# Nanobody variants against a putative host-like protein from Rhodovirinae

The target was a putative host-like protein from Rhodovirinae.

Target sequence: MIRTLSDADFVPEMRENTDPIVVMFTGSWCQPCKRMKPVFEDMAEQMQGDIRFAEMDIEQAEKTANELGIRSVPSLALFADGMIREIHAGTMNKTELRLWIQENI

Starting nanobody (VHH) sequence: EVQLVESGGGLVQAGGSLRLSCAASGFPFAFTLMGWYRQAPGKQRVVVASIDFLGSTDYPDSVKGRFTISRDNAKNTVYLQMNSLKPEDTAVYYCAKIIKLRRGTKEHWGQGTQVTVSS

Here is the predicted structure of the unmutated complex.
Amino acid sequence: MIRTLSDADFVPEMRENTDPIVVMFTGSWCQPCKRMKPVFEDMAEQMQGDIRFAEMDIEQAEKTANELGIRSVPSLALFADGMIREIHAGTMNKTELRLWIQENI
Amino acid sequence: EVQLVESGGGLVQAGGSLRLSCAASGFPFAFTLMGWYRQAPGKQRVVVASIDFLGSTDYPDSVKGRFTISRDNAKNTVYLQMNSLKPEDTAVYYCAKIIKLRRGTKEHWGQGTQVTVSS
């Protein structure tokens, strides 16, 4: 299941659960985000129980996005142990996303 | 580009104190595990302090109680307060960005700053 996070719940979520999480930053008028969403959802289902997946709308996540240096959507950020592991700007296909996660966990 | 610039090293007598600083840029500092390592002549580089994004710290027994790591996310700066210094603390001290992966730890180090503790 993919949770939706905002600036208000991001830090508490990372503090409470240190398991790996991939966060996709999205926007309302973002065609690449619409193309990325099925890939993200498929990966979330495949990795259920191992890797957590969440989305953040850039308009509800301005502080978090700014602190991470996110300047475009979609962007993906991988966290584990409460710390950033890697950030990717732009879309990825399913194979690229899987490899990116595996390389950075 | 990741950049880490250490400062504050120098010569100090045993029992003295120094405060090291590390200016960081090129990565999301506030969410990054930061640390201080040291390398004495002829020895391997070893960690002496780490601090995560929540402020949780860790130290080896050799410096626990004497060294304190801290961070200032507004200034993208990490500090190491070193008290009760001993000659065996003589080393080059490196600020590091630390990424702990399942397959191993990756570090990015700065250029280092020399700390020399005289008897």

All structures and changes in binding described here were computed, and none was measured.

## Across the three CDR loops

Phe31→Pro, in the binder's CDR1 (numbered sequentially along each chain), scored below the starting design. The start therefore remained the template, the best design so far and the basis for the next edit. Neither could be placed reliably on the target, so contacts did not explain the result. Proline removes both an aromatic ring and a backbone NH, and either loss may have mattered.

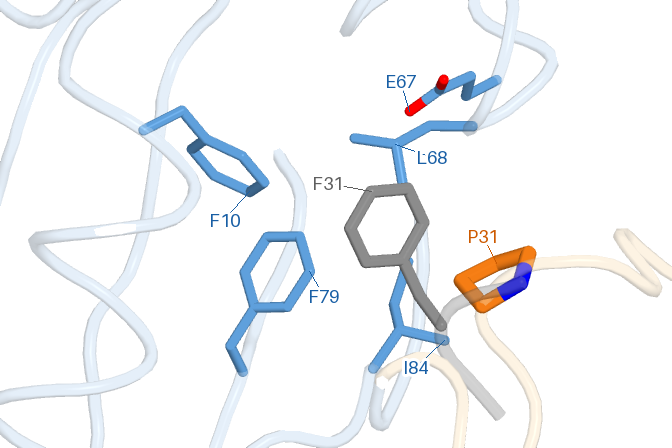
Phe31→Pro is shown with the old side chain in gray, the new one in orange, and target residues Phe10, Glu67, Leu68, Phe79 and Ile84 in blue. Here and below, any dashes link polar atoms that lie close in one sampled model; the discussion ignores those that don't recur across predictions.

Lys100→Glu, in CDR3, left predicted binding about the same. The binding mode was uncertain with either charge at this position, and the template kept its lysine.

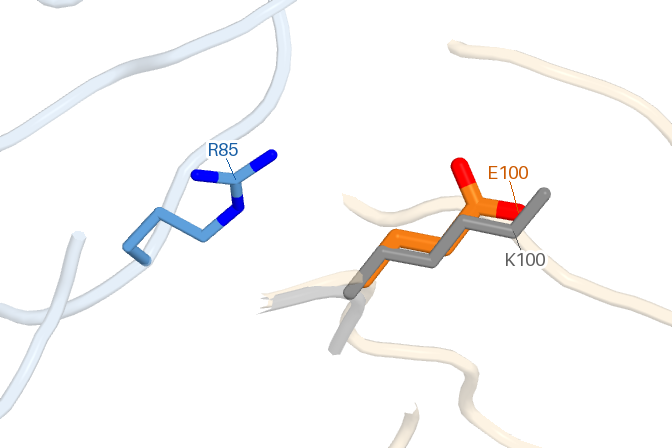
Lys100→Glu is shown with target Arg85.

With Phe31→Gln, the modelled interaction got weaker. A flexible, polar amide replaced a hydrophobic ring, but there was no dependable model of the complex in which to trace the effect. The edit was dropped.

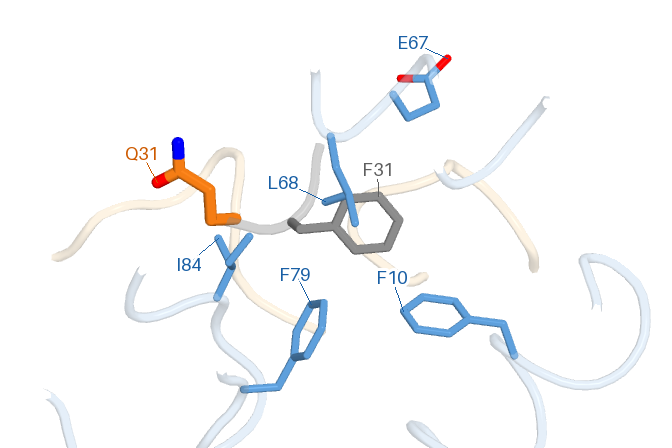
Phe31→Gln is shown with target Phe10, Glu67, Leu68, Phe79 and Ile84.

Arg103→Gly scored about level with the template and was not kept. Removing this long, charged CDR3 side chain left the nanobody's position on the target unresolved, so the result said little about what the arginine might do in a settled interface.

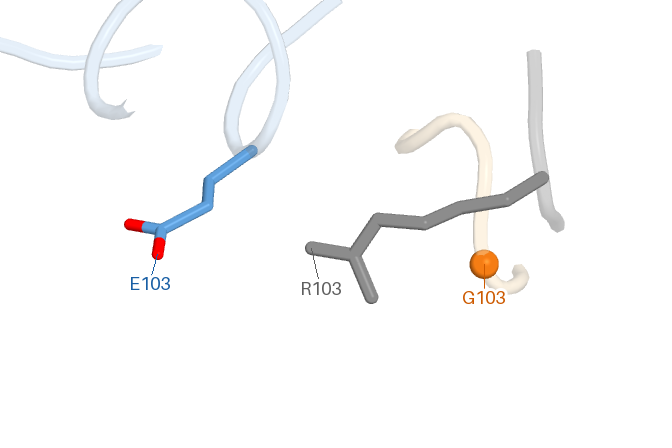
Arg103→Gly in the binder is shown with Glu103 of the target.

The predicted effect of Pro28→Met was negative. Proline restricts the backbone, and replacing it may have loosened CDR1, although no trustworthy contacts were available to support that idea. Pro28 stayed.

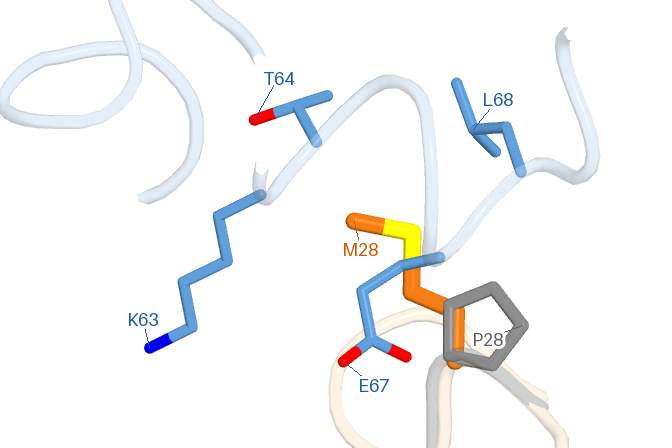
Pro28→Met is shown with target Lys63, Thr64, Glu67 and Leu68, with the old binder laid onto the new pose.

Phe53→Tyr, in CDR2, made no appreciable difference to predicted affinity. It preserved the ring and added a hydroxyl, and the docking remained uncertain. The template retained Phe53.

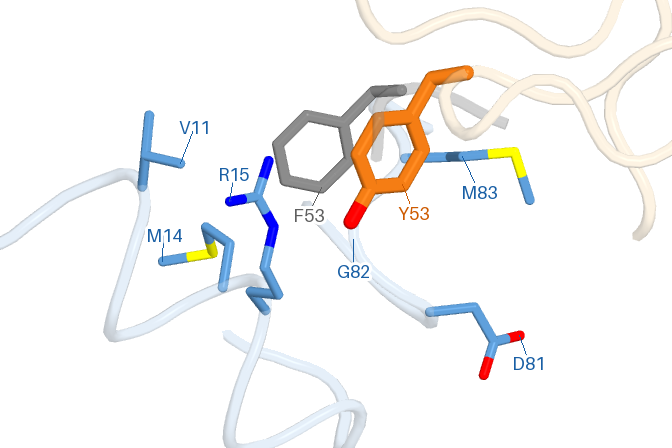
Phe53→Tyr is shown with target Val11, Met14, Arg15, Asp81, Gly82 and Met83.

Phe31→Arg was expected to reduce affinity and was set aside. Again the complex was too uncertain for its contacts to be read. Proline, glutamine and arginine differ widely, yet all fell below phenylalanine, which suggested that their shared problem was the missing aromatic ring.

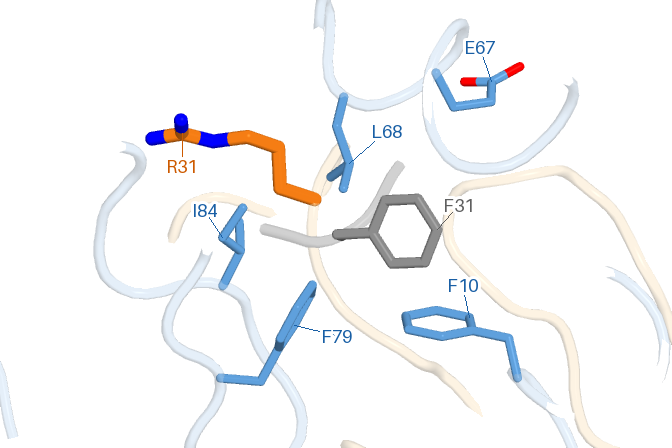
Phe31→Arg is shown with target Phe10, Glu67, Leu68, Phe79 and Ile84.

## CDR1, CDR3 and the target surfaces facing them

Leu33→Ala, in CDR1, was predicted to boost binding, and the variant became the template. The nanobody now took up a defined position, with Ala33 resting against Met83 in a strand of the target. A plausible inference is that leucine was too bulky to let the binder approach this strand, whereas a methyl group left room for the methionine and still offered it a nonpolar surface.

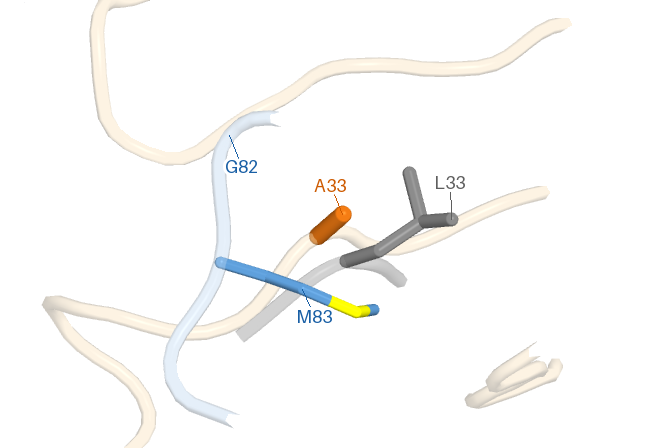
Leu33→Ala is shown with target Gly82 and Met83.

Phe31→Val scored far below the new template. The binder's Phe31 had lain among target Phe10, Thr64, Glu67, Leu68, Phe79 and Ile84, a largely hydrophobic site where helices meet strands, and had formed a backbone-to-backbone hydrogen bond with Ile84. With valine, the complex was no longer well defined. Valine is hydrophobic too, but it was probably too short to span the site as a ring did, and it was not kept.

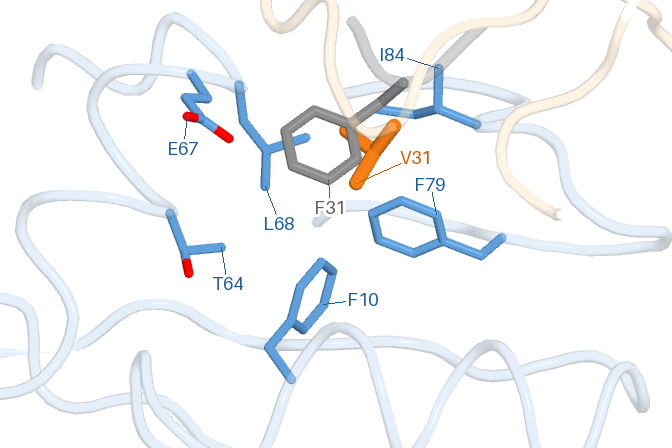
Phe31→Val is shown with target Phe10, Thr64, Glu67, Leu68, Phe79 and Ile84.

Arg102→Tyr, in CDR3, weakened the modelled interaction. In the template, Arg102 formed a salt bridge with target Asp50 and lay against the target's last residue, Ile105, to which it was also joined by a backbone hydrogen bond. The tyrosine variant could not be positioned with confidence. A neutral, rigid ring may have been a poor substitute for a flexible cation near an acidic group, and Arg102 stayed.

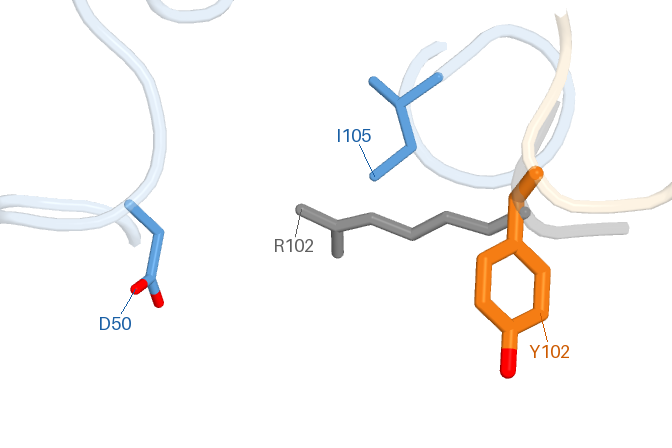
Arg102→Tyr is shown with target Asp50 and Ile105.

Phe31→Tyr was expected to enhance affinity and joined Ala33 in the template. The residue kept its contacts with target Phe10, Glu67, Leu68, Phe79 and Ile84 and its backbone bond to Ile84, although it did not reach Thr64 in this model. It also gained a hydrogen bond to Glu67, while in CDR2 the backbone of Leu54 gained one to target Arg15. Tyrosine likely suited this mixed site because its ring covered the nonpolar residues and its hydroxyl could engage the glutamate.

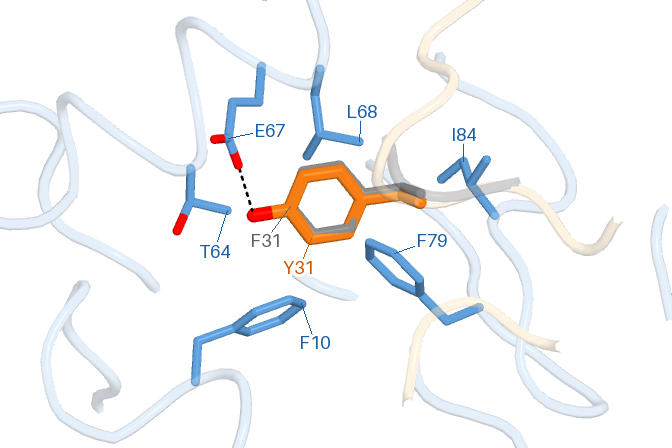
Phe31→Tyr is shown with target Phe10, Thr64, Glu67, Leu68, Phe79 and Ile84.

Thr32→Lys had a strongly negative predicted effect and was discarded. The binder's Thr32 had only grazed target Met83 and Ile84, yet with lysine the nanobody lost its defined placement. Position 32 lay between Tyr31 and Ala33, both held against the target strand, so there was probably little room for a long, charged side chain. Sparse contacts did not mean that the position was free to vary.

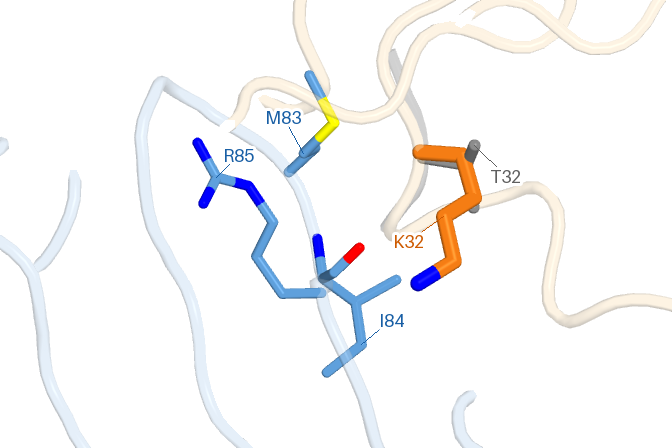
Thr32→Lys is shown with target Met83, Ile84 and Arg85, with the variant laid onto the earlier design's pose.

## Around target Gly82, the adjoining strand and the flanking helices

Asp52→Asn, in CDR2, was predicted to diminish binding. Both the old and the new residue sat against target Gly82, in the loop leading into the strand, so the contacts did not account for the difference. The two side chains are nearly the same shape, which hinted that charge or hydrogen-bonding pattern mattered. Asp52 was retained.

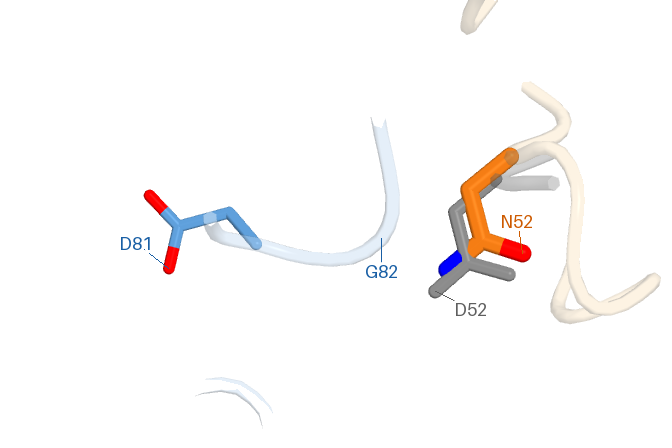
Asp52→Asn is shown with target Asp81 and Gly82.

Arg103→Tyr scored below the template. The binder's Arg103 had leaned on target Glu103, in the C-terminal helix, and hydrogen-bonded to its backbone. Tyrosine did neither and only brushed target Gln102. A new contact between binder Ile99 and target Arg85 apparently did not compensate, and the arginine stayed. The lost hydrogen bond may explain the drop, with the caveat that glycine had been neutral here before the complex was well defined.

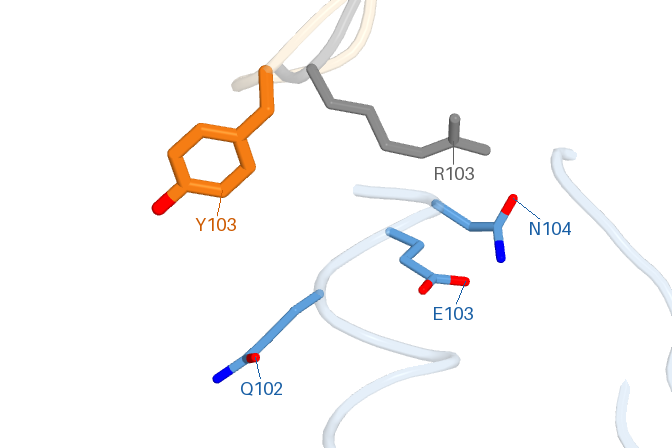
Arg103→Tyr in the binder is shown with target Gln102, Glu103 and Asn104.

With Leu54→Val, the modelled interaction was essentially unchanged. Like leucine, valine touched target Met14 and made a backbone hydrogen bond to Arg15 in the same helix, and it added some packing against that arginine. Either aliphatic side chain seemed able to cover the methionine while leaving the backbone in place. The template kept Leu54.

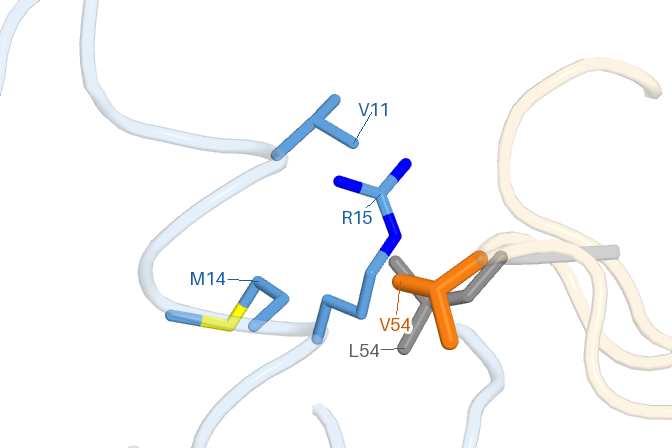
Leu54→Val is shown with target Val11, Met14 and Arg15.

Asp52→Thr was expected to reduce affinity sharply and was not carried forward. Where aspartate had fitted against target Gly82, threonine gave no reliable arrangement of the two proteins. Both replacements at this position removed the negative charge. Threonine also branches close to the backbone, which may have disturbed CDR2 or its approach to the target loop and could explain the larger penalty.

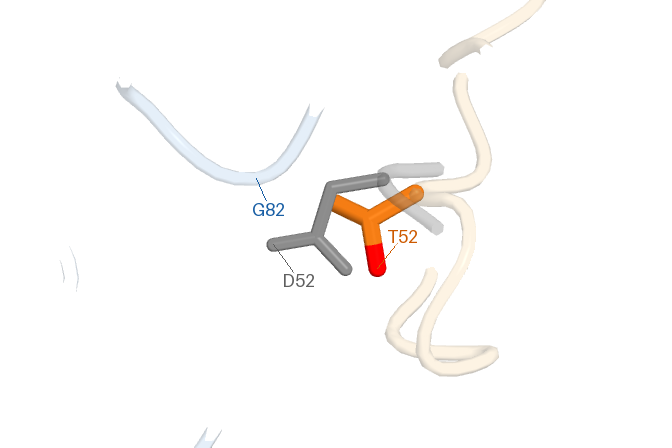
Asp52→Thr is shown with target Gly82.

Thr32→Ser had a positive predicted effect and entered the template alongside Tyr31 and Ala33. Serine made the same faint contact with target Met83 and Ile84 as threonine, so the contacts offered no explanation. Losing a methyl group may have eased the fit of CDR1 along the strand, a reading consistent with the poor result for lysine.

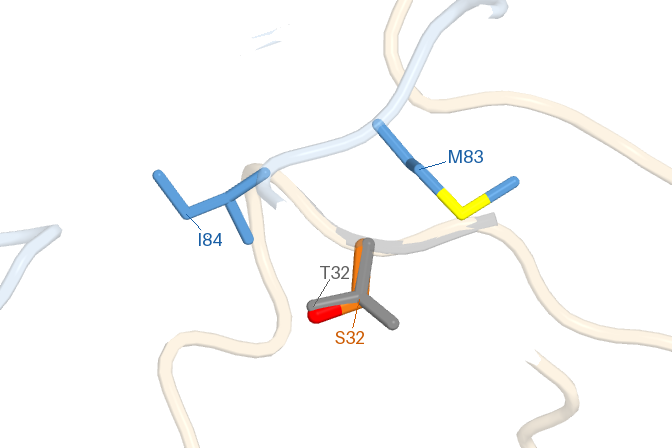
Thr32→Ser is shown with target Met83 and Ile84.

Leu54→Phe made the modelled interaction much weaker. In this template, Leu54 lay against target Met14 and Arg15, with its backbone hydrogen-bonded to the arginine. Phenylalanine also reached target Val11 and Gly82, and binder Lys106 gained a hydrogen bond to target Asn104.

However, the bond to Arg15 disappeared, and the binder's Tyr31, Asp52 and Phe53 lost contact with target Thr64, Gly82 and Phe10, respectively. The larger ring seemed to win local contacts by shifting the rest of the binder out of place. Leu54 stayed.

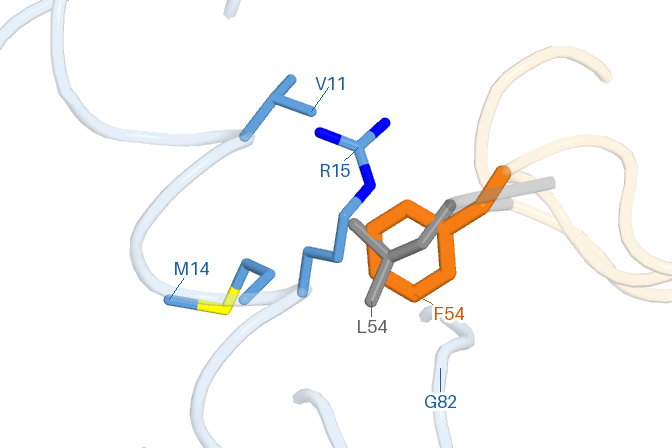
Leu54→Phe is shown with target Val11, Met14, Arg15 and Gly82.

Tyr31→Val was predicted to diminish binding greatly, and the template was left as it was. Tyr31 had contacted target Phe10, Thr64, Glu67, Leu68, Phe79 and Ile84, with hydrogen bonds to Glu67 and to the backbone of Ile84. Valine, lacking both ring and hydroxyl, again left the binding mode unresolved. Its large penalty in two different templates supported the view that an aromatic residue here anchored the complex.

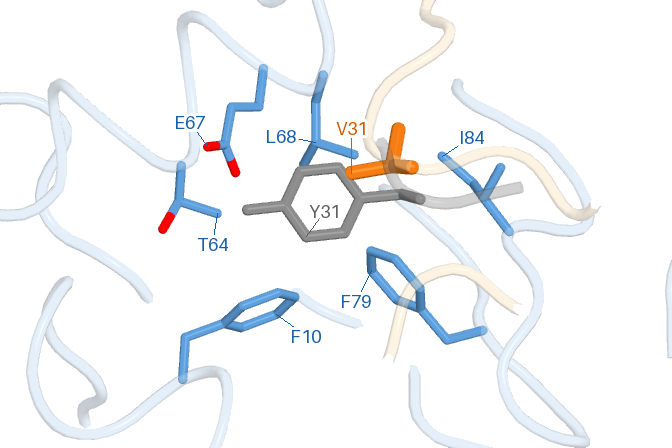
Tyr31→Val is shown with target Phe10, Thr64, Glu67, Leu68, Phe79 and Ile84.

## The whole interface

The best design overall carried Phe31→Tyr + Thr32→Ser + Leu33→Ala. It scored far above the start, and its interface was predicted with moderate confidence.

Final sequence: EVQLVESGGGLVQAGGSLRLSCAASGFPFAYSAMGWYRQAPGKQRVVVASIDFLGSTDYPDSVKGRFTISRDNAKNTVYLQMNSLKPEDTAVYYCAKIIKLRRGTKEHWGQGTQVTVSS

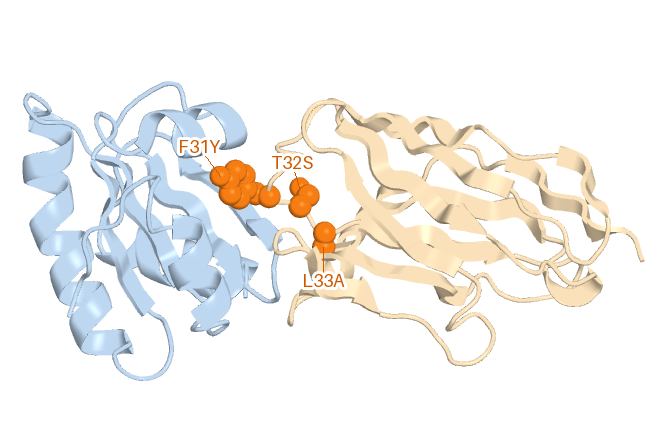
The final complex is shown with the target in pale blue, the binder in pale orange, and the side chains that differ from the start as orange spheres.

The predictions favored a CDR1 with an aromatic residue followed by two small ones. Tyrosine did best of the residues tried at binder position 31, where it met target Phe10, Leu68, Phe79 and Ile84 and hydrogen-bonded to Glu67. Serine at 32 and alanine at 33 were preferred beside the target strand at Met83 and Ile84. Binder Pro28 and Ala30 extended the contact to target Leu68 and Glu67, respectively.

In CDR2, the models favored aspartate at 52, against target Gly82, and a modest aliphatic residue such as leucine or valine at 54, against Met14 and Arg15. Between them, binder Phe53 contacted target Phe10, Met14, Phe79, Gly82 and Met83 and shared a backbone hydrogen bond with Gly82, although no variant tested the need for its ring. In CDR3, arginine was preferred to tyrosine at 102 and 103, facing the target's C-terminal end. Binder Ile99 touched target Met83, and binder Leu101 touched Arg85 and Asn104, but neither was varied.

The predictions argued most strongly against valine at 31, lysine at 32, threonine at 52 and phenylalanine at 54. They also disfavored the other non-aromatic residues tried at 31, methionine at 28, leucine at 33 and asparagine at 52. Overall, they favored a binder that fills the site beside target Phe79 with a ring and keeps the neighboring CDR1 side chains small.